Reading a minibinder interface on RecX

The target is the regulatory protein RecX from Saccharospirillum.

Target sequence: MADTPWNSALNLLARREHSRVELARKLEQRFPDQPEAITEALDRLMEQGLQDDQRFAEAFFRSQLERNRGPIRIRHEARQKGIAEAMESQLAESDVDWYKLALDVATRKLGRDDPSQPKVQARLARFLAYRGFDGECVRNVLSQLRETPSSDDFEFVD

Starting binder sequence: MSGLSEEAKKKLRENEEMAEILEERIKELRKKVEKVPEEKKRELQHRLKVIQVMVEIGSEQMLKKAEGDLEDIQKEVE

A model of the two together, with the target as the first chain:
């Protein structure tokens, strides 16, 4: 039958979850002259539980943690998806130890390199910053790696 | 009903039959999804809920889309 914002939204959601903003953008591109029908469809989807920003944010947060990303990058991606507020709720409720996550990731990246060398430290700093860890976290992780004595019990393997 | 062409009547019967088939496939897939690891389970359950609504609409377009989406989920849980 007719291609409508409601039907188009169902097609999109059947493939994966979307944030409201993401879904609205796709519908606006498809149906630029139907802003009221788009709003009605989005509201109806939320009322029926077929679209939910909090549920989307929860799933997105888990996927970012699986990719070992830090809070700065997670907030940036959430803003692009229009779920900044929902993501702040996820971050506030989370018990993730960002320092420990960053240390684990940096230890794996370090491998057998000497962490006291300035070139190694600069590379690790850029790596951690790219993944979204803040400057204080990065500095603390690099300091810890320099202070950790070499031992058979602590060995990083790629 | 008497105002519809024979082609239109055939199409309606075909859509009703397809909807019944897809309803059964959804039931079967819901059972398989219960065995999937938790990190994927909620997403797949939600996708099946959306597909259920598409089948309830029952138009030819929605049924063809639902069939394809169910095939995709089947591959993900195999």
């Amino acid at each position: 039958m007719a291609d409508t914002p409601w039907n188009s939204a169902l097609n999109l959601l059947a493939r994966r979850e979307h944030s409201r903003v993401e879904l609205a953008r796709k519908l606006e591109q498809r149906f630029p002259d139907q802003p009221e029908a788009i709003t009605e469809a989005l509201d109806r989807l939320m009322e029926q539980g077929l679209q939910d920003d909090q549920r989307f944010a929860e799933a997105f947060f888990r996927s970012q943690l699986e990719r070992n990303r830090g809070p700065i990058r997670i907030r940036h991606e959430a803003r692009q998806k229009g779920i900044a507020e929902a993501m702040e709720s996820q971050l506030a409720e989370s018990d993730v130890d960002w320092y420990k996550l960053a240390l684990d990731v940096a230890t794996r990246k370090l491998g057998r390199d000497d962490p006291s060398q300035p070139k190694v430290q600069a590379r690790l700093a850029r790596f951690l910053a790219y993944r979204g860890f803040d400057g204080e976290c990065v500095r603390n992780v690099l300091s810890q790696l320099r202070e950790t004595p070499s031992s058979d019990d602590f060995e990083f393997v790629d | 009903m008497s105002g519809l062409s024979e082609e239109a009547k055939k199409k309606l019967r075909e859509n009703e039959e397809m909807a019944e088939i897809l309803e059964e496939r959804i039931k079967e897939l819901r059972k398989k999804v219960e065995k999937v690891p938790e990190e994927k389970k909620r997403e797949l359950q939600h996708r099946l809920k959306v597909i259920q609504v598409m089948v309830e609409i029952g138009s030819e377009q929605m049924l063809k889309k639902a069939e394809g989406d169910l095939e995709d989920i089947q591959k993900e849980v195999e």

Every structure and effect described here is a computational prediction, judged at the binding interface, and none has been measured.

We begin with the swap R47W in the binder, which the calculation strongly disfavors. Arg47, on the binder's second helix, hydrogen bonds to the backbone of the target's Ala14 and Arg15 and lies against Arg15. With tryptophan, the complex cannot be predicted reliably. A rigid ring probably cannot replace arginine's long reach and multiple hydrogen bond donors, so the starting design remains our baseline.

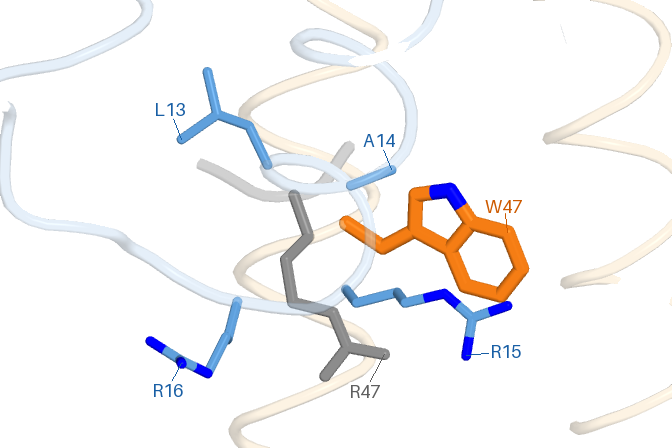
R47W beside target residues Leu13 to Arg16, with the old side chain in gray, the new one in orange and the target's residues in blue. Dashes in these pictures mark polar contacts in a single prediction; only those that persist from model to model count as bonds in the text.

Next is V50A, and it too is strongly disfavored. The binder's Val50 sits against Leu10, Leu13 and Ala14, a hydrophobic patch on a target helix. Alanine leaves the binder's placement uncertain, plausibly because it is too small to cover that patch.

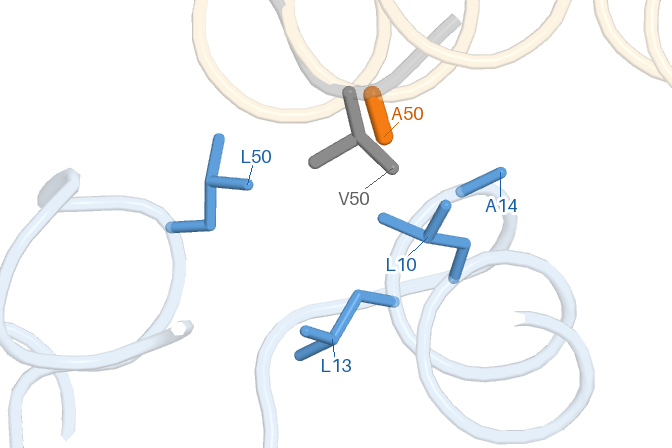
V50A, overlaid on the earlier pose, with target Leu10, Leu13, Ala14 and Leu50.

The calculation also disfavors K49R/S59F. Binder Lys49 hydrogen bonds to the backbone of the target's Gln48 and rests on its Leu50, while Ser59, in a binder loop, only grazes target Met1. The variant has no dependable pose, and either the broader charged tip or the new aromatic ring could be responsible.

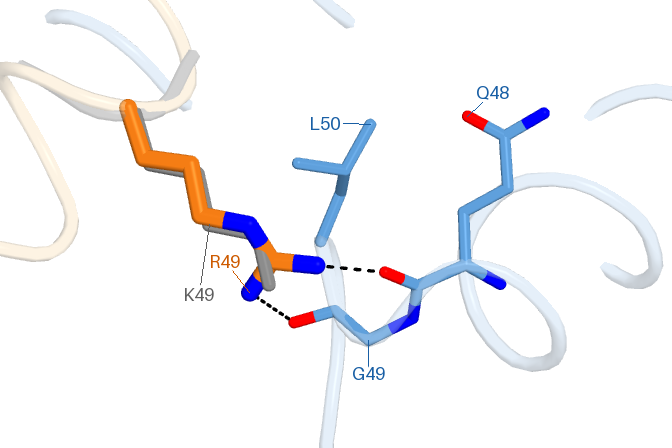
K49R near target Gln48, Gly49 and Leu50.

R47K/Q61L is disfavored as well, again without a trustworthy pose. Lysine keeps the positive charge at binder position 47 but lacks the forked group that may let arginine bridge neighboring backbone oxygens. Gln61, on the binder's third helix, hardly reaches target Met1, so we suspect the lysine, though this step cannot separate them.

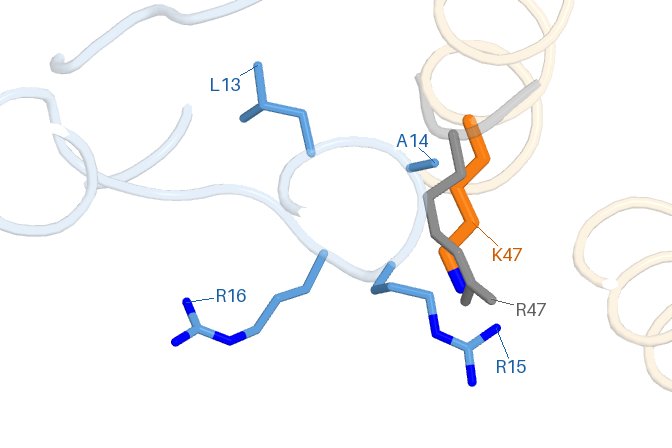
R47K alongside target Leu13, Ala14, Arg15 and Arg16.

With I51M/M54L/D72A, the result is strongly disfavored. In the baseline, Ile51 brushes the target's Ala14, Met54 leans on its Leu10, and Asp72 forms a salt bridge with its Arg15. The swaps reshape hydrophobic side chains and remove a charge together, and the resulting pose is too uncertain to tell us which matters.

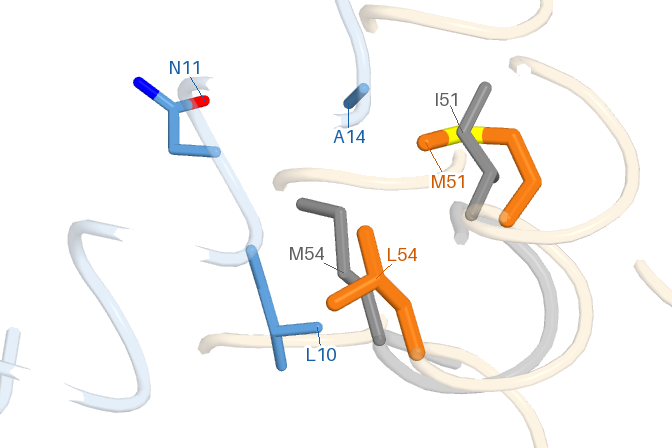
M54L and I51M facing target Leu10, Asn11 and Ala14.

Now R47E, which is disfavored. We might expect glutamate to pair with the target's Arg15, but no reliable arrangement emerges. Arginine was bonding to the target's backbone, and a carboxylate cannot donate those hydrogen bonds, which may explain the loss.

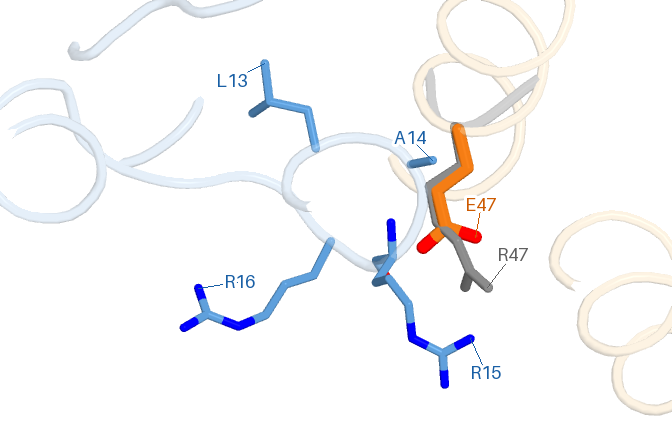
R47E, superimposed on the earlier pose, with target residues Leu13 to Arg16.

The calculation strongly disfavors E43W/R47I/M62T. Binder Glu43 has no lasting target contact, Arg47 holds the backbone as we have seen, and Met62 rests on target Asn7. The variant cannot be placed with confidence. Losing arginine fits the earlier steps, but the other swaps may contribute, and our baseline is still the starting design.

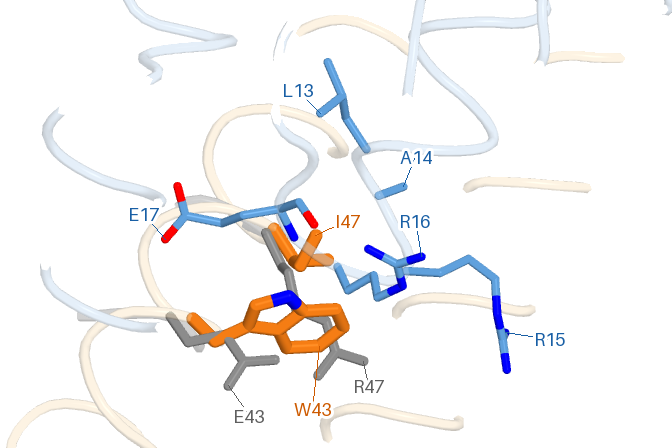
E43W and R47I, laid over the earlier pose, with target residues Leu13 to Glu17.

V33A/E39Q is strongly favored and becomes the baseline. Position 33, on the binder's first helix, makes no consistent target contact before or after. Glu39 had none either, while Gln39 lightly touches the target's Ala59, Arg62, Ser63 and Glu66. Removing a negative charge near Glu66 could help, as could a change within the binder's fold, but such faint contacts do not explain so large a gain.

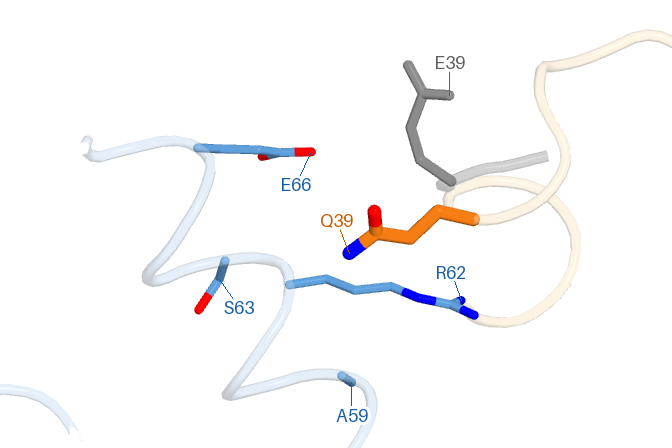
E39Q near target Ala59, Arg62, Ser63 and Glu66.

On this new baseline, the calculation favors K65Y, and we carry it forward. Lys65, on the binder's third helix, lies against the target's Asn11. Tyrosine keeps that contact and adds a hydrogen bond to target Asp3. Binder Met54 now also meets Asn11, and binder Asp69 meets Ala14, suggesting that the ring helps this region settle more closely.

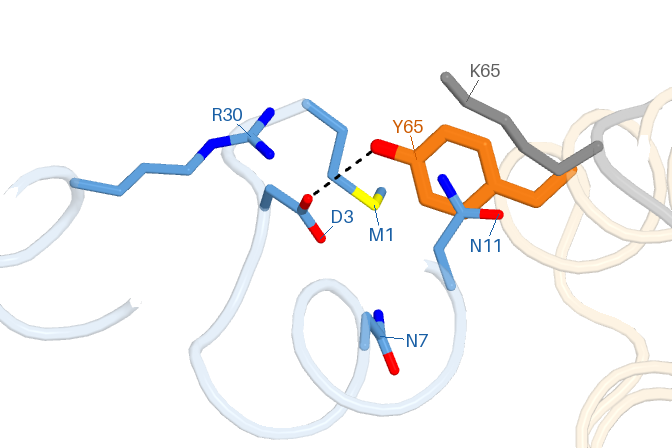
K65Y with target Met1, Asp3, Asn7, Asn11 and Arg30.

Y65K/E71D is disfavored. Restoring lysine gives up the bond to target Asp3 and the contacts that Met54 and Asp69 had just gained, although binder Gln61 now rests on target Met1. Position 71 stays clear of the target with either acid. This looks like the previous step in reverse, and the baseline keeps its tyrosine.

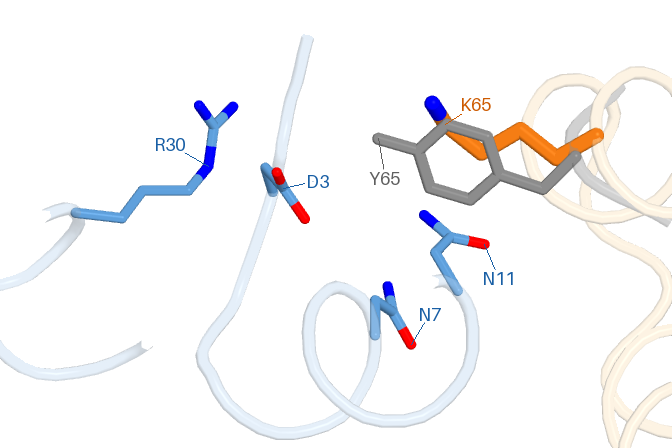
Y65K with target Asp3, Asn7, Asn11 and Arg30.

The calculation likewise disfavors Q39F/R42K/Y65V. Phenylalanine lies against the target's Arg62, as Gln39 does in the current baseline. Binder Arg42 sits near that same positive residue, whereas Lys42 forms a salt bridge with target Glu58. Valine still touches target Asn11, but the bond to Asp3 goes, as does binder Asp69's contact with Ala14. Those losses may outweigh the new bridge.

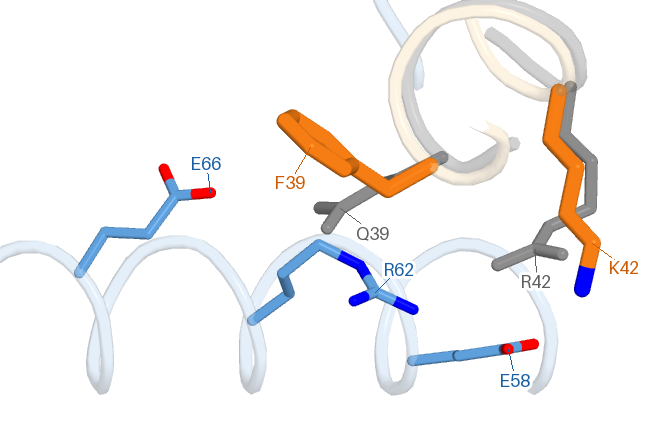
Q39F and R42K beside target Glu58, Arg62 and Glu66.

H46E/V50I/M62T is strongly disfavored. Binder His46 nestles among the target's Glu17, Leu50 and Arg55, hydrogen bonding to Arg55 and to the Leu50 backbone. Val50 covers the hydrophobic patch, and Met62 lies on target Asn7 and Leu10. After the swaps, no convincing pose remains. Replacing the ring with an acid beside Glu17 is a plausible cause, though it is not isolated.

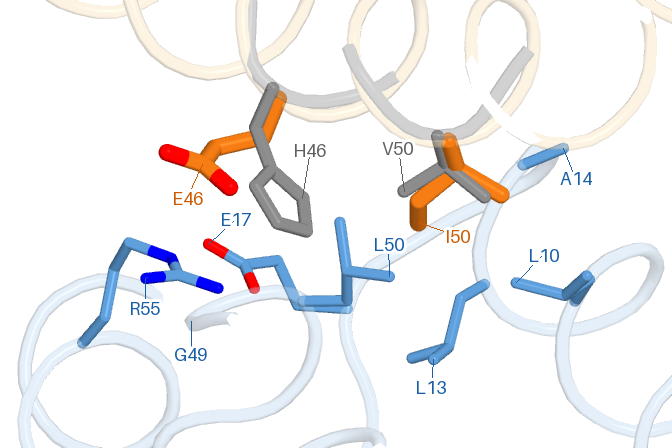
V50I and H46E, overlaid on the earlier pose, with target Leu10, Leu13, Ala14, Glu17, Gly49, Leu50 and Arg55.

I57T makes essentially no difference to the calculation. Ile57 only skims the target's Trp6, Asn7 and Leu10, and threonine still skims the last two. Elsewhere, binder Arg42 pairs with Glu58, Gln61 and Tyr65 reach Met1, and Arg47 stops lying against Arg15. Position 57 seems peripheral enough to accept a polar group, and the baseline stays as it is.

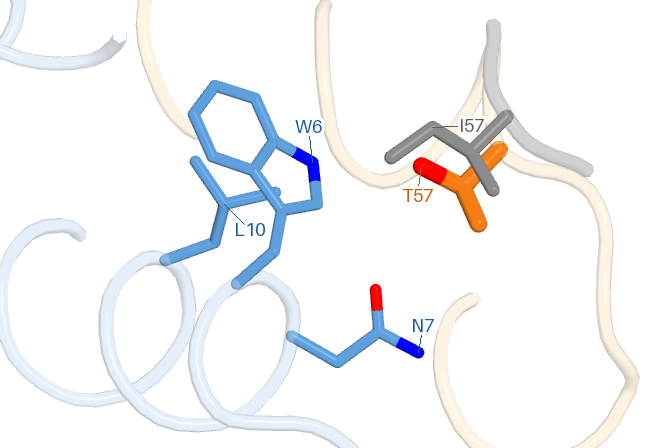
I57T near target Trp6, Asn7 and Leu10.

M62P/Y65F is neither favored nor disfavored, so we leave it behind too. Proline keeps methionine's contact with target Asn7 but loses Leu10. Phenylalanine gives up the hydrogen bond to Asp3 and rests on Asn7 and Asn11. The ring's packing may therefore matter more than tyrosine's hydroxyl, although the paired swaps could mask each other.

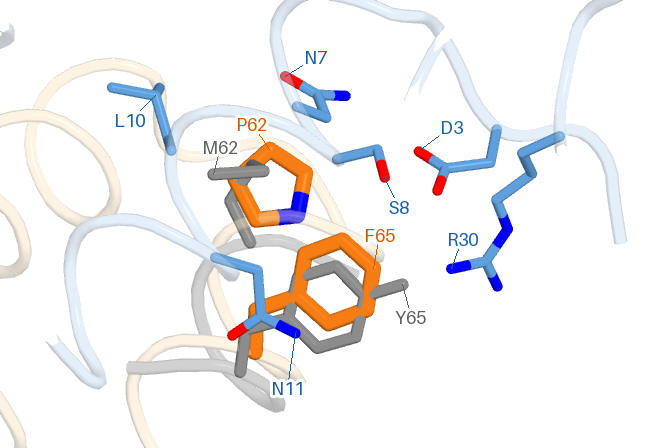
Y65F and M62P with target Asp3, Asn7, Ser8, Leu10, Asn11 and Arg30.

Y65K/E67K/D69H is favored and takes over as the baseline. Lys65 again touches target Asn11 without bonding to Asp3, and position 67 has no persistent target contact with either charge. His69 keeps aspartate's contact with target Ala14 and adds a hydrogen bond to Asn11. Since Y65K was disfavored in other company, histidine is a likely source of the gain, though the charge reversal at 67 could share in it.

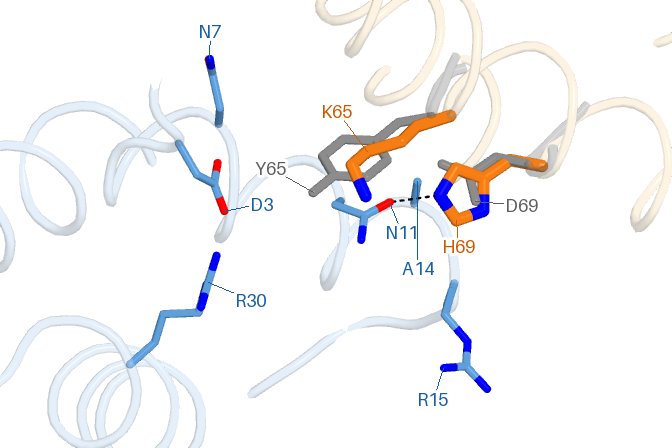
D69H and Y65K with target Asp3, Asn7, Asn11, Ala14, Arg15 and Arg30.

The calculation disfavors R42Y/R47S/V50I. Tyr42 rests on target Arg55, where Arg42 sat near the like charge of Arg62. Ser47 keeps a hydrogen bond to the Ala14 backbone but loses the bond to Arg15 and arginine's packing on both. Ile50 covers the hydrophobic patch and reaches target Leu50, while binder Val53 loses that contact and Lys65 gains a salt bridge to Asp3. Isoleucine can evidently fit, and the weaker hold at 47 may be the main cost, though we cannot separate the swaps.

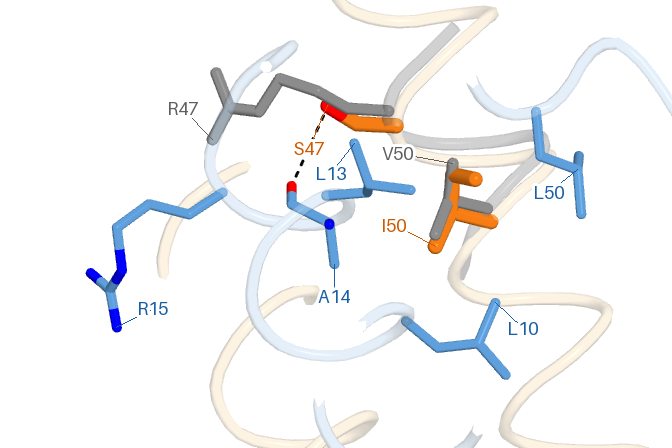
V50I and R47S with target Leu10, Leu13, Ala14, Arg15 and Leu50.

The best design overall thus carries V33A/E39Q/E67K/D69H, with position 65 back at lysine. It is strongly favored over the start, and its interface is predicted with confidence.

Final binder sequence: MSGLSEEAKKKLRENEEMAEILEERIKELRKKAEKVPEQKKRELQHRLKVIQVMVEIGSEQMLKKAKGHLEDIQKEVE

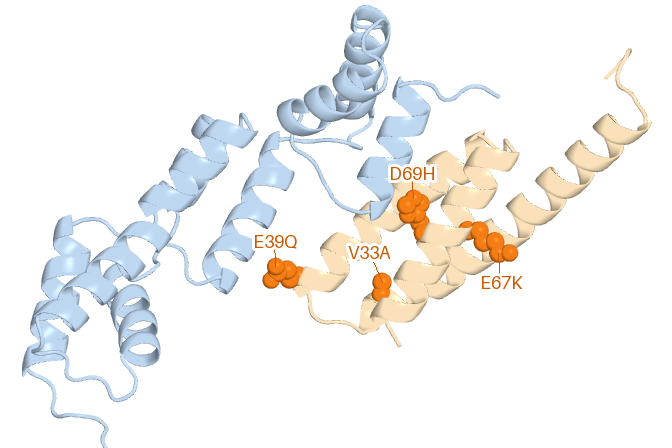
The whole final complex, with the target in pale blue, the binder in pale orange and the side chains that differ from the start as orange spheres.

So what does this target want? The predictions favor a binder whose second helix carries the interface. Arg47 offers long hydrogen bond donors to the backbone of the target's Ala14 and Arg15, and His46 offers a polar ring near the target's Glu17, Leu50 and Arg55. The binder's Val50, Val53 and Met54 cover the hydrophobic surface around target Leu10, with Lys49 and Val53 against target Leu50.

On the binder's third helix, the predictions favor a ring near target Asn11, either an aromatic at 65 or, in the best design, a hydrogen-bonding histidine at 69 alongside Lys65 and Lys67. They also favor neutral Gln39 together with Ala33, while positions 57 and 62 show some tolerance. They argue against shrinking Val50, against replacing Arg47, since every variant that did so was disfavored, and, less certainly, against an acid at 46.